# Reading a minibinder's interface with a bacterial DUF520 family protein

The target is a bacterial protein of the DUF520 family: MPTFDIVSKYDIQEVENSVNMVTRDITNRYDFRGSDTTITFNKKEGSIKIESDSDMRISAVRDMLEKRAIGRSVALKTFKFNDIEKGSGMTVRQKVELQEGISKENAKKVNKMIKDREKNR

The starting design is a 73-residue minibinder: DDPPSMILKLTVRGKTYELEVSAVKDEDGNYYLRARVETEEPLSKEIKLLLAEKLEEYFEKNGIPVPFFIRDR

Structure prediction before any mutation:
């Protein structure tokens, strides 16, 4: 019988795959030549950093990330795009925070919900 | 394989699915929710995403607003 899981934890590999696809997209696009545009996934921190020479290119990279993530079934709600900031030198950057997990408090709440259902049977 | 679980019944496009829901602790000690779905036929990606949306709505109403993601096995 077919089975699948729905989890409140993003798939690190699928996020990494999405970022890798965007990296290749940047390399292949004429309008990014010479811009020093990068997208980097920090797995330990659970964040993505987009760096470029202009807000316009940051926005284009965001669009590419969202498109690639949709194609890999990574929910867009995973991504919290912070404000674009001025980086070192003449660069601009955008940090994307990744949402996952539940608090220990909420885990206890879920376990209580489970227990209450068993007692009511 | 042993965390306690509950069965949620969620309806998508007129069909009701049973989801086995548990709170799971990962190897770093962080908690997440897992809903296991077993069906007679494979579901389309669209239906899987609609189920995830319904699950998000359920937990949001219970004070636990979190995003959910599909994991095919």
């Amino acid at each position: 019988m077919p089975t699948f899981d729905i989890v409140s934890k993003y798939d690190i590999q699928e996020v990494e795959n999405s970022v890798n696809m965007v990296t290749r997209d940047i390399t292949n696009r004429y309008d990014f030549r010479g811009s020093d545009t990068t997208i980097t996934f920090n797995k330990k921190e659970g964040s993505i950093k987009i760096e470029s020479d202009s807000d316009m290119r940051i926005s284009a990279v965001r669009d590419m990330l969202e498109k690639r993530a949709i194609g890999r079934s990574v929910a867009l709600k995973t991504f919290k795009f912070n404000d674009i900031e001025k980086g070192s030198g003449m660069t601009v950057r955008q940090k994307v925070e990744l949402q996952e997990g539940i608090s220990k408090e909420n885990a206890k709440k879920v376990n209580k919900m489970i227990k209450d259902r068993e007692k009511n049977r | 394989d042993d965390p306690p679980s509950m069965i949620l019944k969620l309806t998508v496009r007129g069909k009701t699915y049973e989801l086995e829901v548990s709170a799971v602790k990962d190897e770093d000690g962080n908690y997440y929710l897992r809903a296991r779905v077993e069906t007679e036929e494979p579901l389309s990606k669209e239906i899987k995403l609609l189920l995830a949306e319904k699950l998000e709505e359920y937990f949001e109403k219970n004070g636990i607003p979190v995003p959910f993601f599909i994991r095919d096995r």

The binder's third and fourth strands flank the target's N-terminal strand, hydrogen-bonding to its backbone between Pro2 and Ser8. Other binder side chains meet the target's C-terminal helix around Ala107, Val110 and Met113, and the region from its Ser73 to Thr78. All structures and binding outcomes here are computational estimates, and none has been measured.

Each design applies swaps to the reference, the best binder so far, which is initially the starting design.

## The paired strands and their surroundings

The first design is L33F/P42E. Binder Leu33, on the third strand, bonds through its backbone to target Ser8 and rests against target Ile102 and Val110; binder Pro42, in a loop, touches target Pro2. The predicted verdict is detrimental. Both new residues keep those contacts, but binder Ala23 loses target Ala107 and Val110. The larger ring may push that helix away, though the glutamate could also contribute.

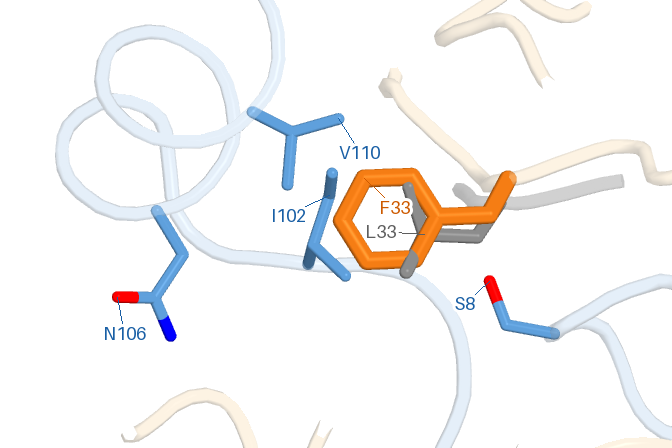
L33F beside target Ser8, Ile102 and Val110, with the old side chain gray, the new one orange and the target blue. Throughout, dashed lines are the polar contacts of just the one model drawn; the text counts only contacts that most of the models share.

In I70V/R73N, the binder's fourth-strand Ile70 starts against target Phe4 and Ile6, while its loop residue Arg73 grazes target Thr3 and Asp5. The pair is predicted to be neutral for affinity. Valine only brushes the target strand and asparagine only Asp5, so close packing here appears dispensable.

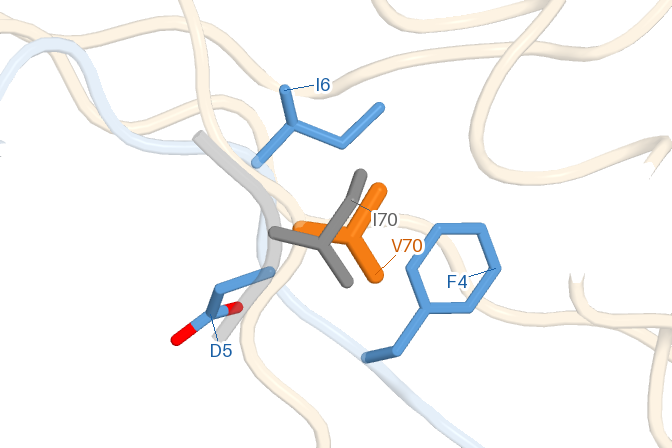
I70V near target Phe4, Asp5 and Ile6.

K45F/R71K changes the binder's helical Lys45, hydrogen-bonded to target Ser73, and its fourth-strand Arg71, which touches target Asp5, Val7 and Asp11 and bonds to the backbone of Lys9 and Tyr10. The design is expected to perform on par with the reference. Phenylalanine leans on Ser73, and lysine keeps only Asp5, including the backbone bond. That pairing may matter more than arginine's reach.

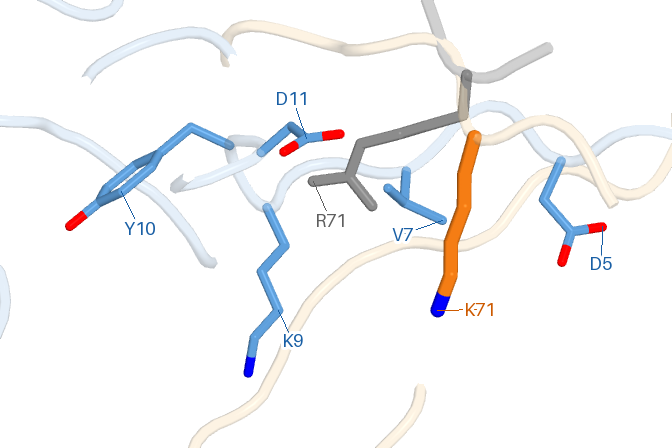
R71K with target Asp5, Val7, Lys9, Tyr10 and Asp11.

K9P/R73N replaces the binder's first-strand Lys9, which has no lasting target contact, and its peripheral Arg73. The computed effect is inconsequential. Proline grazes target Arg117 and asparagine hydrogen-bonds to target Thr3. An exposed bond like this probably gains little over bonding to water.

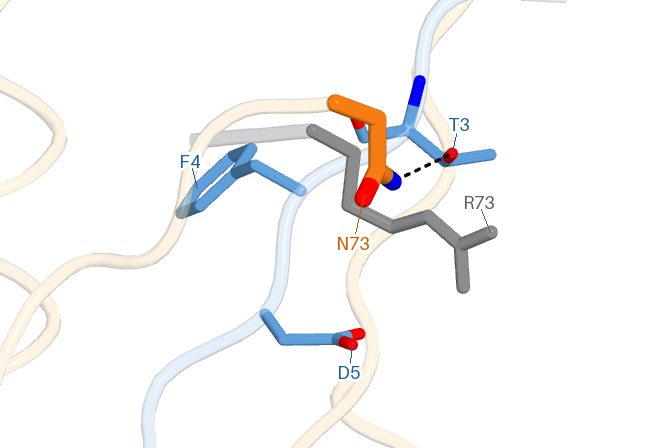
R73N near target Thr3, Phe4 and Asp5.

## Facing the target's C-terminal region

L33A/N62D alters binder Leu33, against target Ile102 and Val110, and the binder's helical Asn62, against target Met113. The swaps reduce predicted affinity. Alanine keeps the backbone bonds but loses the hydrophobic packing, and binder Ala23 again leaves the target helix. Aspartate gains a salt bridge to target Arg117, which loses its bond to binder Ile7. Leucine may be the size that fits position 33, although neither replacement is tested alone.

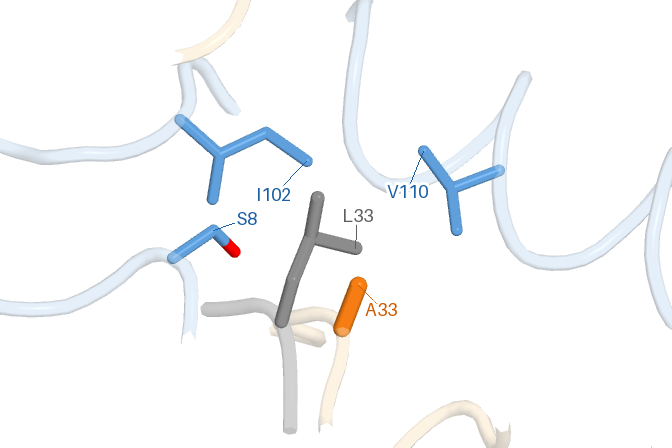
L33A with target Ser8, Ile102 and Val110.

Y31D/R34H sits on the third strand. Binder Tyr31 pairs with the backbone of target Ile102 and touches Ile102, Lys104 and Ala107; binder Arg34 lies over target Asp5 and Val7. Modelled performance matches the reference. Aspartate loses Lys104 but retains the rest, while histidine adds a hydrogen bond to Asp5. The preserved backbone pairing may explain the tolerance.

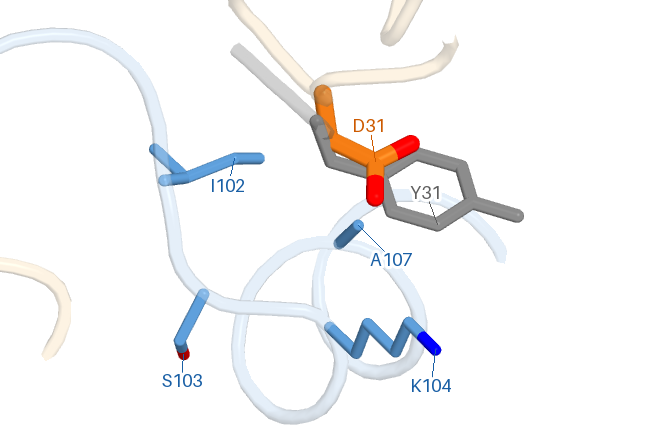
Y31D beside target Ile102, Lys104 and Ala107.

In L8F/D72K, the binder's first-strand Leu8 only brushes target Arg117, and its loop residue Asp72 only brushes target Phe4. The change is scored as detrimental to predicted binding. Phenylalanine settles against Arg117, lysine makes no stable contact, and binder Ile70 loses target Phe4. These shifts do not clearly explain the decline.

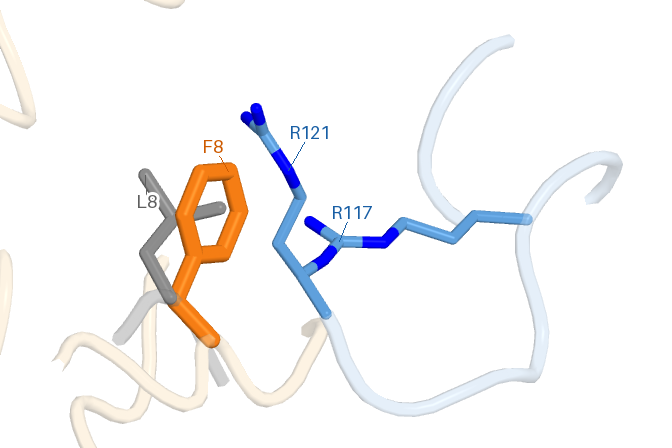
L8F near target Arg117 and Arg121.

L8K/I70V revisits binder Leu8, near target Arg117, and binder Ile70, against target Phe4 and Ile6. Predicted affinity is about unchanged. Lysine brings a like charge close to Arg117, valine loosens its contacts, and binder Leu55 loses target Ile6. Solvent may screen the repulsion between these flexible side chains.

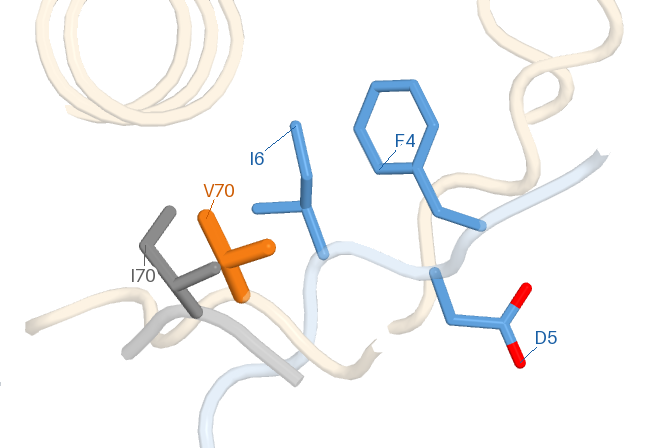
I70V alongside target Phe4, Asp5 and Ile6.

F59L shrinks a residue on the binder's helix that just reaches target Val110. It is predicted to perform as well as the reference. Leucine has no persistent target contact, suggesting that the ring contributes little in this setting.

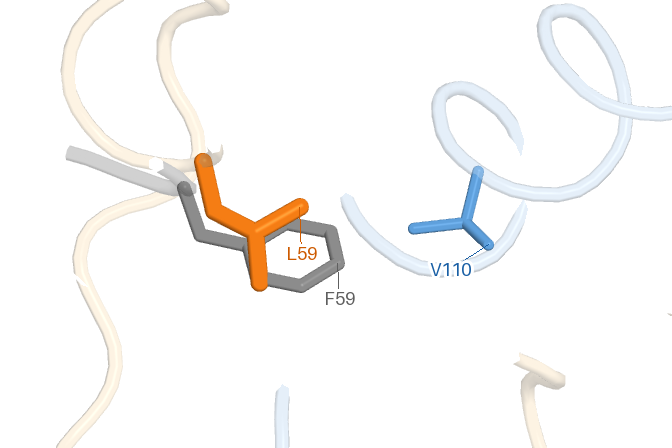
F59L near target Val110.

Y32T/K48L changes the binder's third-strand Tyr32, lying over target Val7 and Lys9, and its helical Lys48, against target Phe4. The computed verdict is unfavorable. Threonine keeps only Lys9. Leucine still meets Phe4, but binder Ile70 loses it, and binder Pro42 loses target Pro2. Thinner coverage of the target strand is a plausible cause, with neither swap singled out.

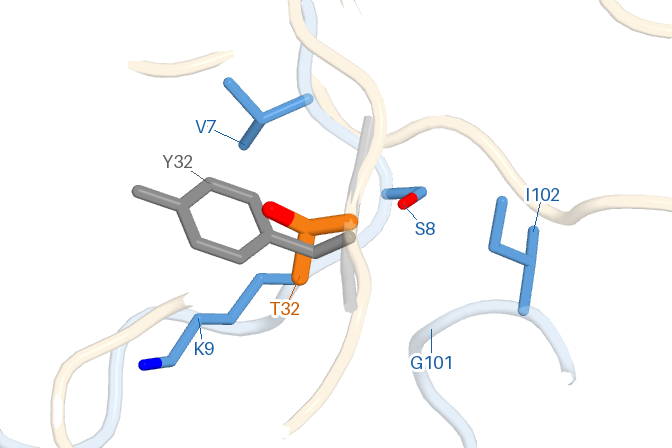
Y32T with target Val7, Ser8 and Lys9.

N62E lengthens and charges the binder's helical Asn62, which touches target Met113. The swap is neutral for predicted affinity. Glutamate keeps that contact, so negative charge seems tolerable here. This points tentatively to L33A as the liability in L33A/N62D.

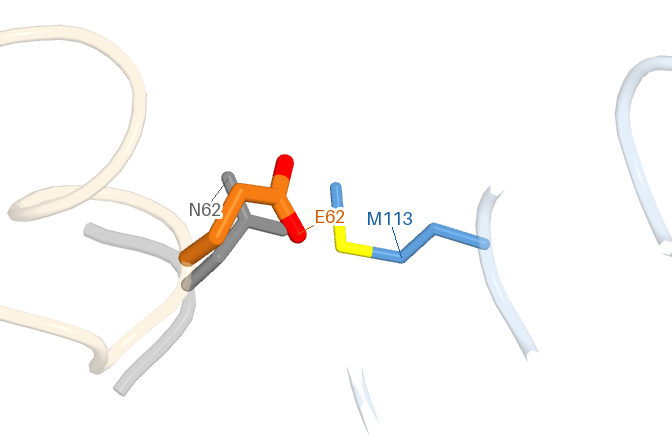
N62E beside target Met113.

## The fourth strand and nearby packing

P67A/F69N replaces the binder's loop residue Pro67, against target Lys77, and its fourth-strand Phe69, which pairs with target Val7 and touches Ser8, Lys9, Tyr10, Ala75 and Thr78. The design is predicted to outperform the reference, and both swaps are carried forward. Alanine keeps Lys77. Asparagine retains the strand pairing and exchanges the ring's packing for hydrogen bonds to the backbone of target Lys9 and Ala75. A small amide plausibly suits these polar backbone groups, though P67A may share the credit.

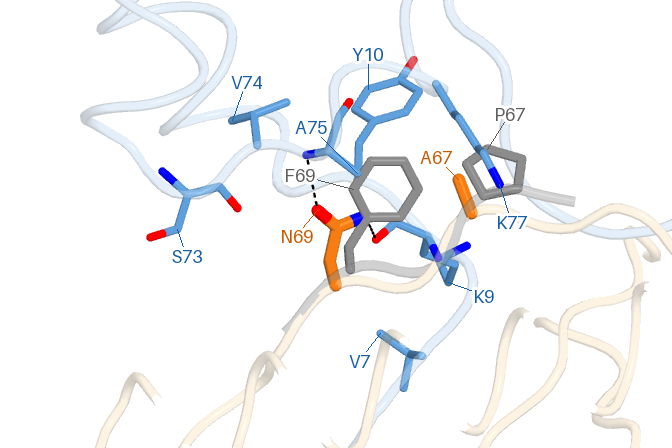
F69N and P67A with target Val7, Lys9, Tyr10, Ala75 and Lys77.

In L19I/L51V, the binder's second-strand Leu19 grazes target Ile6, and its helical Leu51 grazes target Phe4 and Ile6. The predicted effect is negligible. Isoleucine loses contact while valine nestles against Phe4. Both remain hydrophobic, which probably preserves the binder's core.

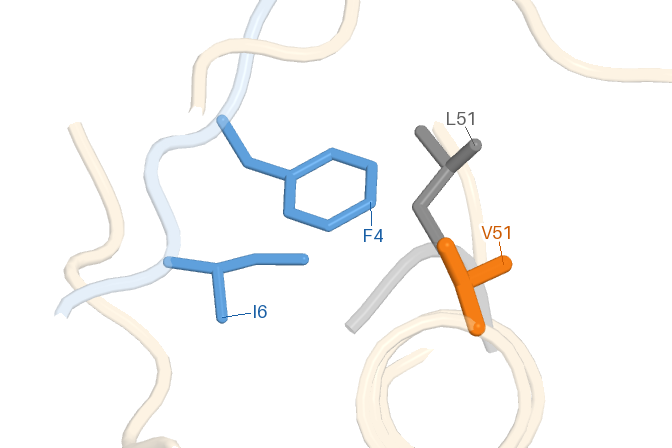
L51V near target Phe4 and Ile6.

N69R replaces binder Asn69, which pairs with target Val7 and bonds to the backbone of target Lys9 and Ala75. The swap sharply reduces predicted affinity. Arginine keeps the Val7 and Lys9 bonds and reaches target Tyr10 and Asp11, but loses Ala75; binder Ala52 also loses target Ile6. Like phenylalanine, arginine fails to link Lys9 and Ala75 by hydrogen bonds, and its length and charge may add a further penalty.

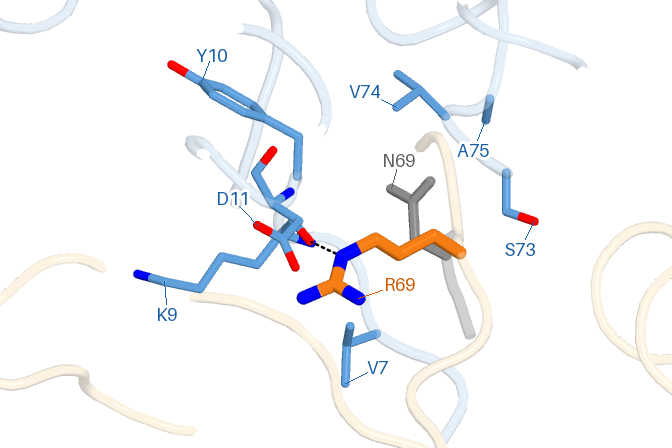
N69R with target Val7, Lys9, Tyr10, Asp11 and Ala75.

## The third strand and the helix contacts

A35Q/E38P changes the binder's third-strand Ala35, backbone-paired with target Ile6, and its Glu38, against target Met1 and Thr3. The design is expected to perform worse than the reference. Glutamine keeps the pairing, proline only skims the target's N-terminus, and binder Arg36 loses its salt bridge to target Asp5. Proline's constrained backbone or glutamine's bulk could be disturbing the sheet.

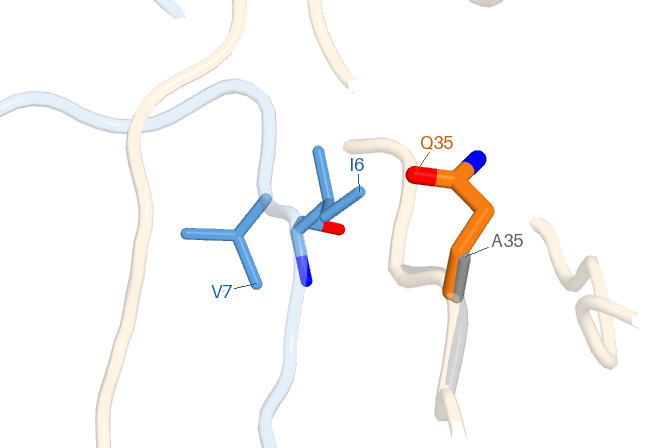
A35Q beside target Ile6 and Val7.

A23S/I64S alters the binder's second-strand Ala23, against target Ala107 and Val110, and its loop residue Ile64, against target Asn106 and Lys109. The predicted verdict is strongly detrimental. Binder Ser23 merely grazes target Ile102, Asn111 and Ile114, and binder Ser64 makes only faint contact with isoleucine's partners. Small polar side chains probably cover this helix poorly, but the cost cannot be divided between them.

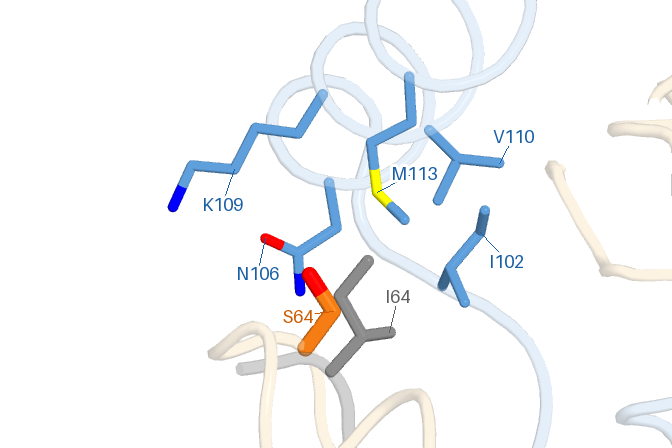
I64S near target Asn106, Lys109 and Val110.

## Around the target's Ser8 and Ser73

F68L changes the binder loop residue just before the fourth strand, which lies against target Ile6, Val7 and Ser8. The swap enhances predicted affinity, and this design becomes the reference. Leucine keeps the same partners, binder Phe59 gains target Met113, and the salt bridge to target Lys77 passes from binder Glu56 to Glu60. A smaller hydrophobic side chain may let the binder's helix settle more comfortably.

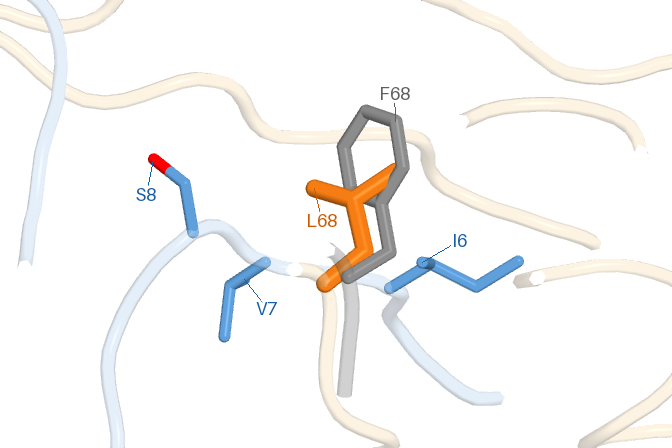
F68L against target Ile6, Val7 and Ser8.

L49N replaces a residue on the binder's helix that lightly touches target Ser73. Modelled performance is level with the reference, so the swap is not kept. Asparagine hydrogen-bonds to Ser73, probably gaining little over the water it displaces.

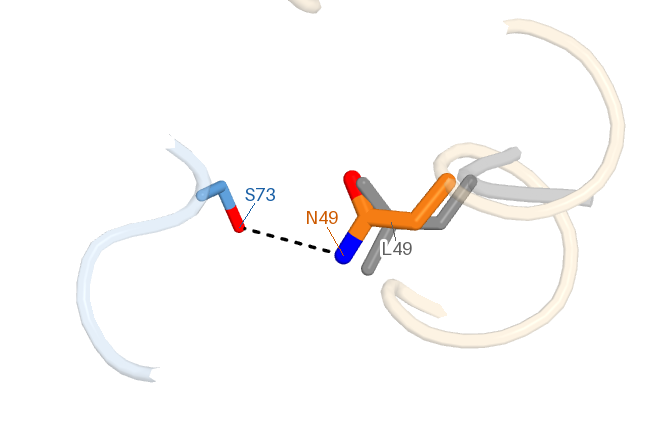
L49N beside target Ser73.

## What the target asks of a binder

The best design carries P67A/F68L/F69N. It is predicted to bind far better than the start, with a confidently modelled interface.

Its sequence is: DDPPSMILKLTVRGKTYELEVSAVKDEDGNYYLRARVETEEPLSKEIKLLLAEKLEEYFEKNGIPVALNIRDR

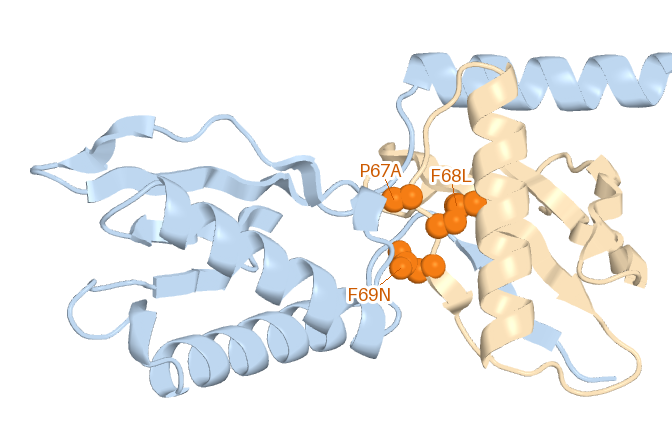
The final complex, with the target pale blue, the binder pale orange and side chains that differ from the start shown as orange spheres.

The predictions favor a binder that pairs with both edges of the target's N-terminal strand, through binder positions 33, 35 and 37 on one side and 69 and 71 on the other. They favor asparagine at binder position 69, bonding to the backbone of target Lys9 and Ala75, and leucine at 68, against target Ile6 to Ser8. Alanine at 67 accompanies these gains but is never tested alone.

Paired swaps suggest, less firmly, keeping the binder's Ala23, Leu33 and Ile64 as nonpolar cover for the target's C-terminal helix, and leaving its Tyr32, Ala35, Glu38 and Lys48 in place along the target strand. Binder positions 49, 59, 62, 70 and 73 tolerate some variation, and added peripheral hydrogen bonds bring no clear predicted gain. The predictions argue most strongly against arginine at binder position 69 and against serines together at 23 and 64.